The binder covers a patch of a cupin from Rhodospirillales that is made mostly of loops. These are rich in proline and glycine, so they offer exposed backbone and small nonpolar surfaces, with charged side chains nearby and hydrophobic strand residues alongside.

Target sequence: MRRFIYSSIAVFAVVQGVAAAEQHGSMLMLPNGDSVKWQPGPADLPKGSQIAVLAGDPGQPGPFVLRVKFPPNTLVAPHRHATAENLTVLTGQFYHAMGEKVDKSSGEQMKPGGFVYLPGQMPHYVWTTDTESVVQVTGTGPFGLIYVNPSDNPGKTN

Starting nanobody sequence: QVQLQESGGGLVQAGGSLRLSCTASGRTFDNYNMGWFRQAPGKEREFVATVSWITGNTDYADSVKGRFTISRDNAKNTVYLQMNSLKPEDTAVYYCAASVGFDRLTADAYDYWGQGTQVTVSS

Computed backbone of the complex, before any changes:
Amino acid sequence: MRRFIYSSIAVFAVVQGVAAAEQHGSMLMLPNGDSVKWQPGPADLPKGSQIAVLAGDPGQPGPFVLRVKFPPNTLVAPHRHATAENLTVLTGQFYHAMGEKVDKSSGEQMKPGGFVYLPGQMPHYVWTTDTESVVQVTGTGPFGLIYVNPSDNPGKTN
Amino acid sequence: QVQLQESGGGLVQAGGSLRLSCTASGRTFDNYNMGWFRQAPGKEREFVATVSWITGNTDYADSVKGRFTISRDNAKNTVYLQMNSLKPEDTAVYYCAASVGFDRLTADAYDYWGQGTQVTVSS
Repeated sequence: MRRFIYSSIAVFAVVQGVAAAEQHGSMLMLPNGDSVKWQPGPADLPKGSQIAVLAGDPGQPGPFVLRVKFPPNTLVAPHRHATAENLTVLTGQFYHAMGEKVDKSSGEQMKPGGFVYLPGQMPHYVWTTDTESVVQVTGTGPFGLIYVNPSDNPGKTN
Repeated sequence: QVQLQESGGGLVQAGGSLRLSCTASGRTFDNYNMGWFRQAPGKEREFVATVSWITGNTDYADSVKGRFTISRDNAKNTVYLQMNSLKPEDTAVYYCAASVGFDRLTADAYDYWGQGTQVTVSS
């Protein structure tokens, strides 16, 4: 994203006392989730995934709030995170299972409002079926995906 | 299949400036964190600067803060490192790198690396 090329300018863009770029601790209010601005997801998520960072920065130490929109019929292969994950399903149907090998019969269907707290380093996988799903993830960064099988990382399998 | 090519290295006197460029090819660059690392002879590769594709946040090693600026131009598929007030201890091979995930602060987070460009700062 070009924003950081211009964020050297944003270092100084606190000019207006208002710019979102100075928003280290500025309040953000989204009365309607439909107003979220989606960006392409990182390359290590399945193609077509989209994200929105609502607070913090998942690539840095410290708390963050992230939303992920998964396309239909999408699997995030078995992986773990270095730090704990709090995941809440906001829309759609979403499946979550523990383990290092995909067995969709062992998973739990999660509906809107569903929640999982996942301690760090625990292998798991998630998938969608015929609808897209939006989830919200909170935690403490750096947040990343460490695939059980590195070849399952979409960012490394072009 | 991201391919990274650095340019702009060279010999410069202390106090001088250089601008490094790194051009990515193979795919669009707009969802990769980009970073610069350097390695001096006999030393381990160290972090210099990074920019997040998501948030736009930049991070710098303490040793270069205030002197170096990372920026990117997505239209040219290029990331830059502007290096000002150069010191002999900045002498190193500089590497451009790209990360496929969120983490961007350590070398282990980076998946694609350029070949490097030599920067030599004479006293």

Every structure here is a model, and every gain, loss or lack of change is a computational estimate. Numbering runs sequentially along each chain, with no antibody scheme. Each candidate is compared with the parent, the best design up to that point.

## Candidate 1: V100A

What happens when V100A shortens a side chain in the binder's CDR3?

Prediction: the candidate comes out about level with the parent. The pose shifts and side-chain contact with target D44 goes, but alanine keeps the backbone hydrogen bonds to target A43 and D44. The main chain seems to do the important work here.

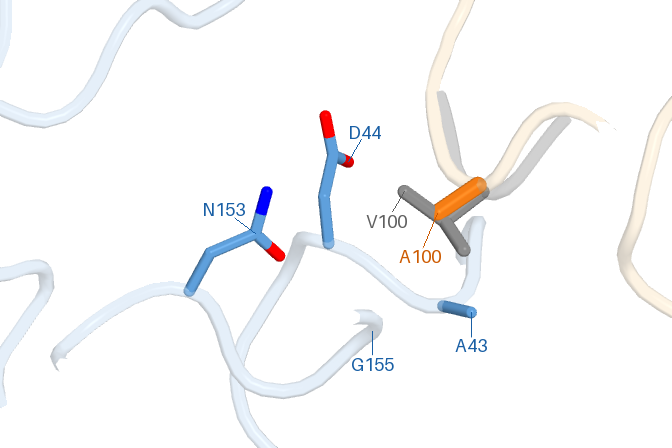
V100A beside target A43, D44 and G155, with the old side chain gray, the new one orange and target residues blue. Each close-up shows one of several predicted models, with close polar atoms joined by dashes; the description keeps to bonds found in a majority of the models.

## Candidate 2: I54F

How does the binder respond to an aromatic ring in CDR2, through I54F?

Prediction: it is expected to be a stronger binder. Phenylalanine keeps isoleucine's backbone hydrogen bond to target Q39 and its packing against I51 and V53, and also reaches target D57 and P58. The wider coverage probably outweighs a lost hydrogen bond from binder T55 to target D57. This becomes the parent.

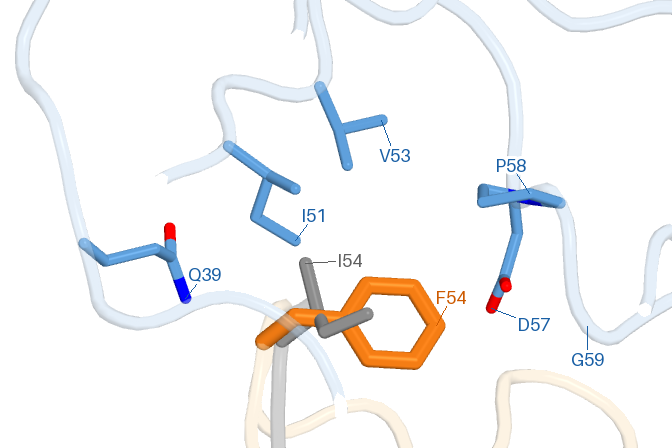
I54F with target Q39, I51, V53, D57 and P58.

## Candidate 3: Y32F and N57S

What follows from pairing Y32F in CDR1 with N57S in CDR2?

Prediction: there is little change. Phenylalanine rests against target A43 as tyrosine does, while serine gives up asparagine's hydrogen bond to target D57 and finds no lasting partner. Neither the tyrosine hydroxyl nor that bond looks essential, though opposing effects could cancel.

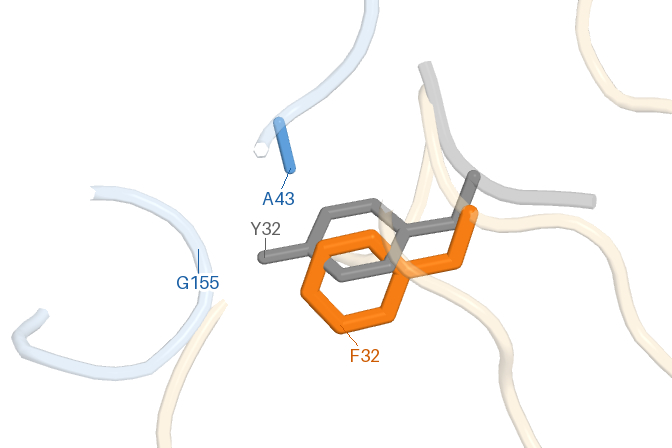
Y32F with target A43 and G155.

## Candidate 4: N31D

What does N31D, trading an amide for an acid in CDR1, do?

Prediction: the modelled interface deteriorates sharply. Binder N31 hydrogen-bonds to the backbone of target G41, whereas aspartate merely lies against target A43. Asparagine can donate a hydrogen bond to a carbonyl and charged aspartate cannot, which may explain the loss.

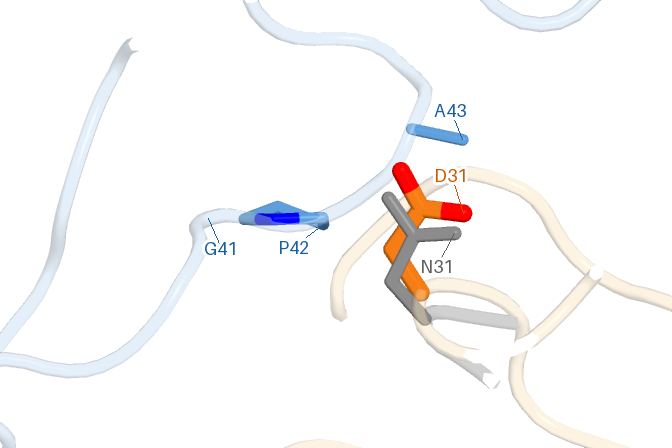
N31D near target G41, P42 and A43, with the old binder laid onto the new pose.

## Candidate 5: F102L

How does leucine compare with phenylalanine in CDR3, in F102L?

Prediction: the candidate is a far poorer predicted binder. F102 fills a hydrophobic pocket formed by target P42, I51, P58, L66 and F143. Leucine loses L66 and F143, and neighbouring binder D103 leaves target P142. Being nonpolar is apparently not enough without the ring's reach.

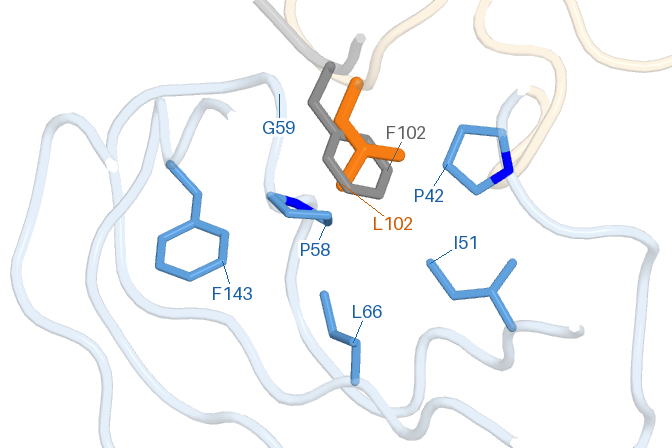
F102L among target P42, I51, P58, L66 and F143.

## Candidate 6: L105Y

What is the effect of L105Y, farther along CDR3?

Prediction: the effect is negative. Tyrosine keeps leucine's contact with target Q60 and adds a hydrogen bond to it. However, binder D59 loses its own bond to Q60, and binder N57 its bond to target D57. The larger side chain may disturb more than it adds.

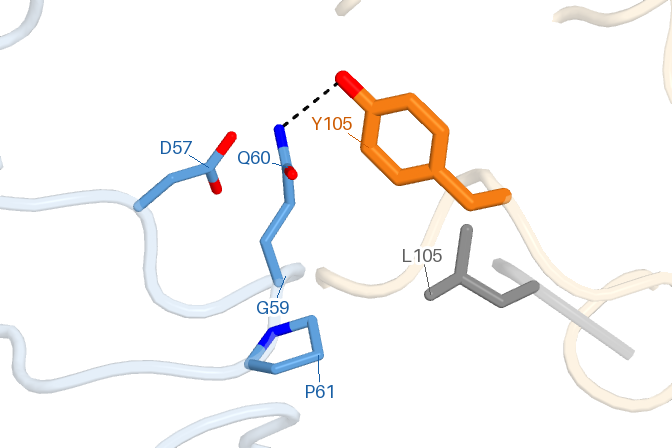
L105Y with target D57, G59, Q60 and P61.

## Candidate 7: N31T

How does a hydroxyl side chain fare in CDR1, with N31T?

Prediction: it comes out behind. Threonine only grazes target P40 through A43, and asparagine's bond to the G41 backbone is gone. Its hydroxyl could donate, but probably lacks the reach. Binder F54 also loses target D57 and P58, while binder T55 gains contacts.

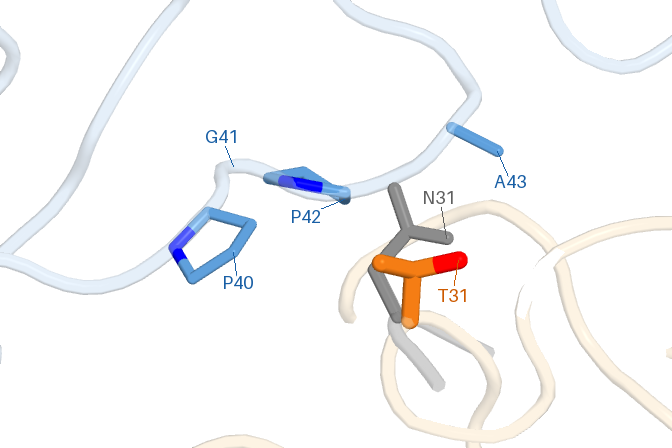
N31T beside target P40, G41, P42 and A43.

## Candidate 8: N31M

And a long, flexible side chain there, with N31M?

Prediction: a much weaker binder is expected. Methionine hardly meets target G41 and A43 and has no donor to replace the amide. Acid, hydroxyl and nonpolar replacements all lose the G41 bond, which points to it as the reason asparagine suits this position.

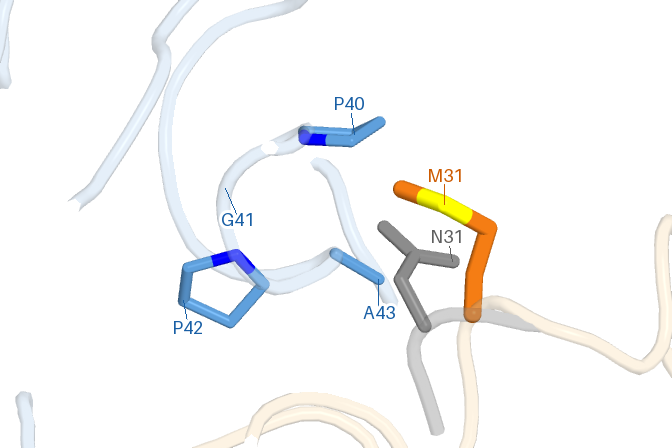
N31M beside target P40, G41, P42 and A43.

## Candidate 9: D111V

What happens when D111V removes a charge near the end of CDR3?

Prediction: the modelled interface deteriorates. Valine still touches target K156 but cannot form aspartate's salt bridge with it. Binder Y112 gains a hydrogen bond to the backbone of target T157, which apparently does not make up for the charge pair.

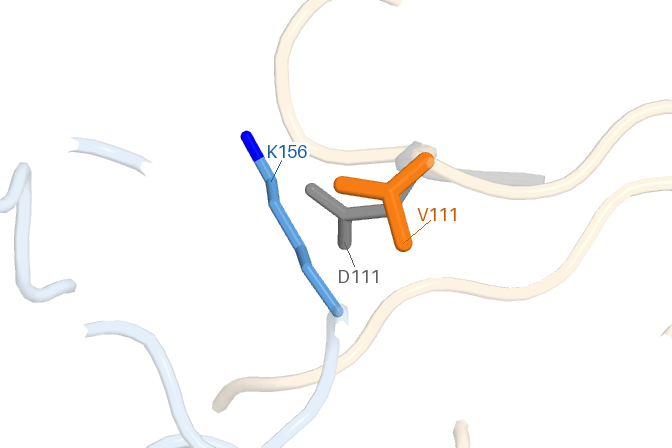
D111V and target K156, with the old binder laid onto the new pose.

## Candidate 10: Y32R and V100G

What comes of combining Y32R in CDR1 with V100G in CDR3?

Prediction: the effect is positive. Arginine keeps tyrosine's contact with target A43 and adds a hydrogen bond to the G155 backbone. Glycine sheds valine's packing but retains the backbone bonds to target A43 and D44. Binder N31 now meets target P42 and A43 and pairs backbones with A43, suggesting that CDR1 sits closer. Neither edit can be credited alone, and both pass into the new parent.

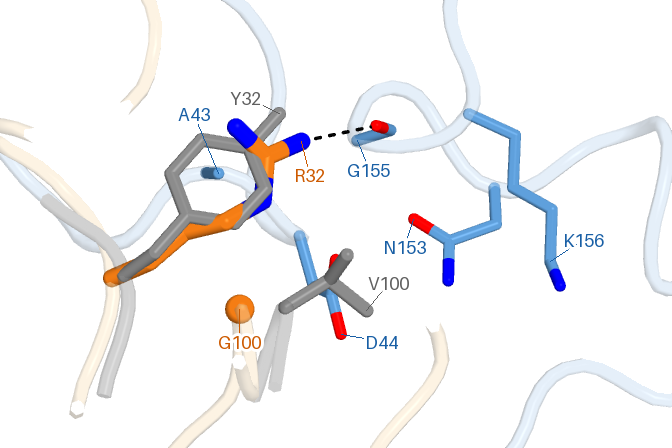
V100G and Y32R with target A43, D44, G155 and K156.

## Candidate 11: D103N

What does neutralizing a CDR3 aspartate with D103N do?

Prediction: the candidate is about as good as the parent. Asparagine stays against target P142, though the backbone hydrogen bond to target F143 disappears. With no salt bridge to lose, this position seems not to need its charge.

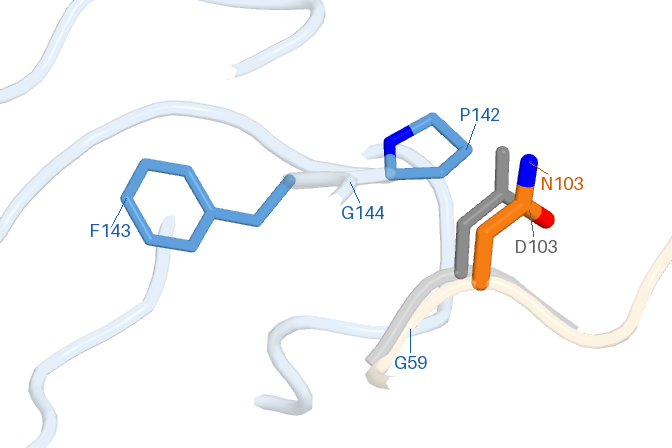
D103N near target P142, F143 and G144.

## Candidate 12: F54D and L105Y

How do F54D in CDR2 and L105Y in CDR3 fare together?

Prediction: the candidate is a poorer predicted binder, and the pose shifts. Aspartate touches target Q39 but loses the backbone bond to it, along with the ring's contacts with I51, V53 and P58. Tyrosine only brushes target G59, where leucine meets P61. A charge ill suits that nonpolar surface, but L105Y is unfavorable alone in an earlier parent, so either edit could be responsible.

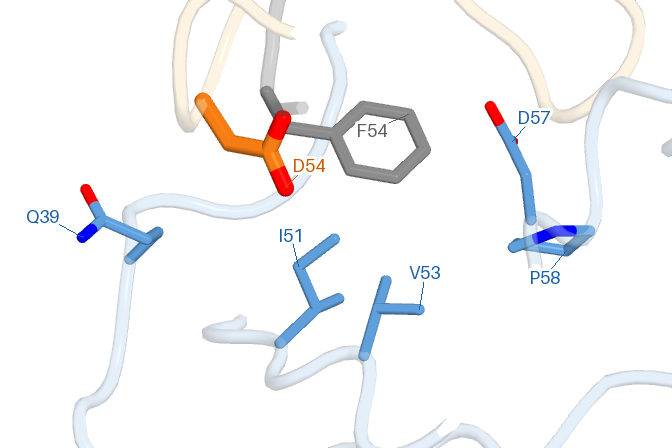
F54D with target Q39, I51, V53 and P58.

## Candidate 13: D59W and G100E

What results from D59W in CDR2 together with G100E in CDR3?

Prediction: the candidate falls far behind. Tryptophan lies against target Q60 and P61 but loses aspartate's hydrogen bond to Q60. Glutamate keeps the backbone bonds and adds one to target N153, yet binder N31 loses its contacts with target P42 and A43. Crowding, or an acid near target D44, could be the cause, as could the tryptophan.

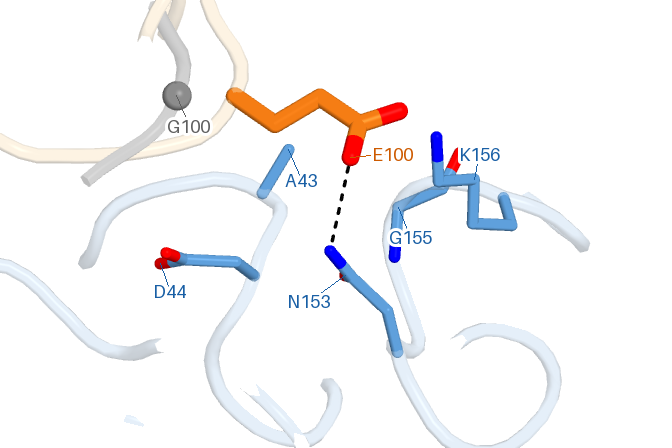
G100E with target A43, D44, N153 and G155.

## Candidate 14: W53L and G100A

What about W53L in CDR2 combined with G100A in CDR3?

Prediction: the effect is strongly negative. In the parent, W53 covers target P40, G41, P42 and I51, and G100 pairs backbones with target A43 and D44. The candidate cannot be placed reliably on the target, so contacts neither explain the drop nor assign it to one edit.

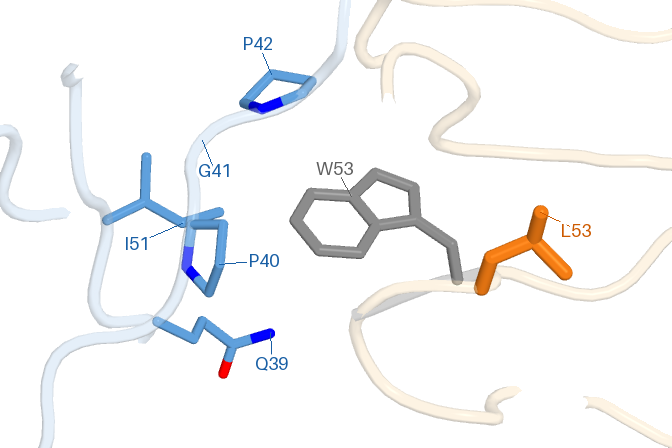
W53L near target P40, G41, P42 and I51, with the variant laid onto the earlier design's pose.

## Candidate 15: D59E

What does lengthening a CDR2 acid with D59E do?

Prediction: the modelled interface is about as good as before. Glutamate preserves both the hydrogen bond and the packing with target Q60. It also brings its negative charge close to target D57, with no evident net cost.

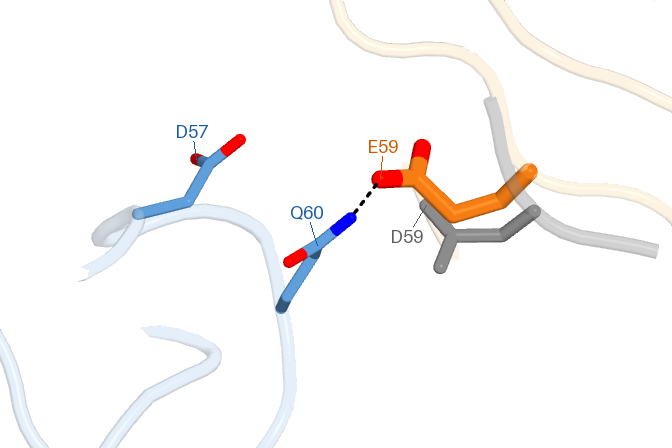
D59E with target D57 and Q60.

## Candidate 16: G100Y and R104T

How does CDR3 respond to G100Y together with R104T?

Prediction: the candidate is expected to be a far weaker binder. Tyrosine keeps the backbone bonds and adds packing against target A43, D44, G155 and K156, but the pose shifts and binder N31 again loses P42 and A43. Threonine trades arginine's salt bridge with target D57 for a hydrogen bond to the G59 backbone. The added bulk, the lost charge pair or both may be to blame.

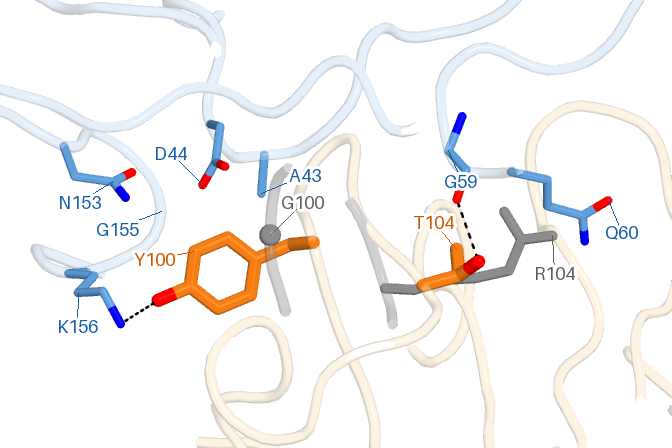
G100Y and R104T with target A43, D44, G59, G155 and K156.

## Candidate 17: W53A

What happens when W53A cuts a CDR2 side chain down to a methyl group?

Prediction: the candidate comes out far ahead. Alanine gives up tryptophan's contacts with target P40, G41, P42 and I51, and only skims Q39. Binder F54 moves from target V53 to P42, and binder T55 takes up V53. Tryptophan may be keeping its neighbours from a better fit. Leucine is also smaller, but it is bulkier than alanine and was tested only alongside G100A. W53A joins the parent.

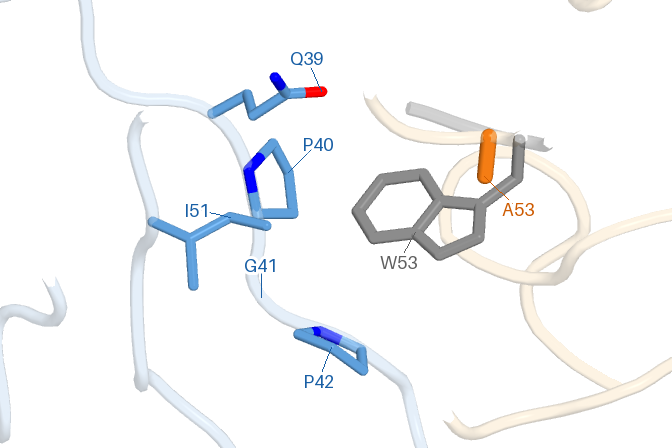
W53A with target Q39, P40, G41, P42 and I51.

## Candidate 18: F54Y

What does adding a hydroxyl to the CDR2 ring with F54Y do?

Prediction: the effect is roughly neutral. Tyrosine keeps the backbone bond to target Q39 and the contact with P42, but loses packing against Q39, G41 and I51. The hydroxyl finds no target partner, and the parent keeps phenylalanine.

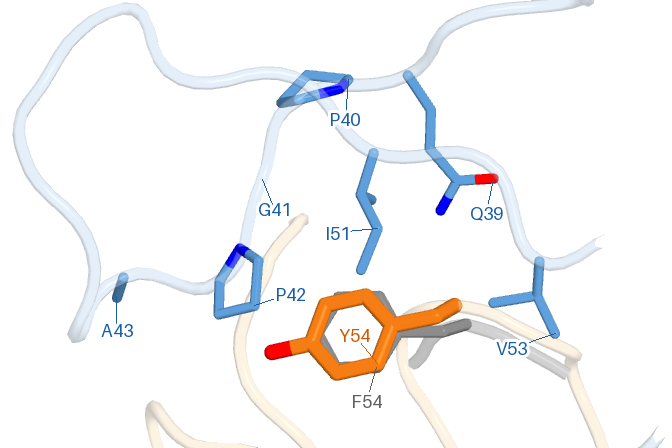
F54Y with target Q39, G41, P42 and I51.

## What this target wants

The best design carries Y32R, W53A, I54F and V100G. It is a far better predicted binder than the start, with a confidently modelled interface.

Final sequence: QVQLQESGGGLVQAGGSLRLSCTASGRTFDNRNMGWFRQAPGKEREFVATVSAFTGNTDYADSVKGRFTISRDNAKNTVYLQMNSLKPEDTAVYYCAASGGFDRLTADAYDYWGQGTQVTVSS

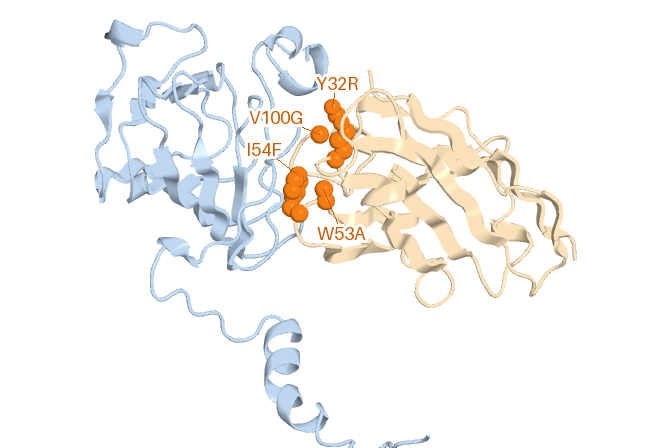
The final complex, with the target pale blue, the binder pale orange and side chains that differ from the start as orange spheres.

The predictions favor aromatic rings on the target's nonpolar surfaces: phenylalanine at binder position 102, reaching target L66 and F143, and phenylalanine or tyrosine at 54, against target P42. Beside that ring, position 53 does best with a small alanine.

Along the target's exposed backbone, they favor asparagine at binder position 31, bonded to G41, and a small residue at 100, whose main chain pairs with A43 and D44. Glycine there brings its gain together with arginine at 32.

Among the charges, they favor keeping binder D111 opposite target K156 and, less certainly, binder R104 opposite target D57. Binder position 59 accepts either acid against target Q60, and 103 accepts aspartate or asparagine.

The models argue against replacing binder N31, shrinking F102, making D111 nonpolar or putting tyrosine at 105. Large residues at 100 and an acid at 54 also look unfavorable, though these appear only in paired edits. Throughout, an added contact seems worth having only if the neighbouring residues still fit.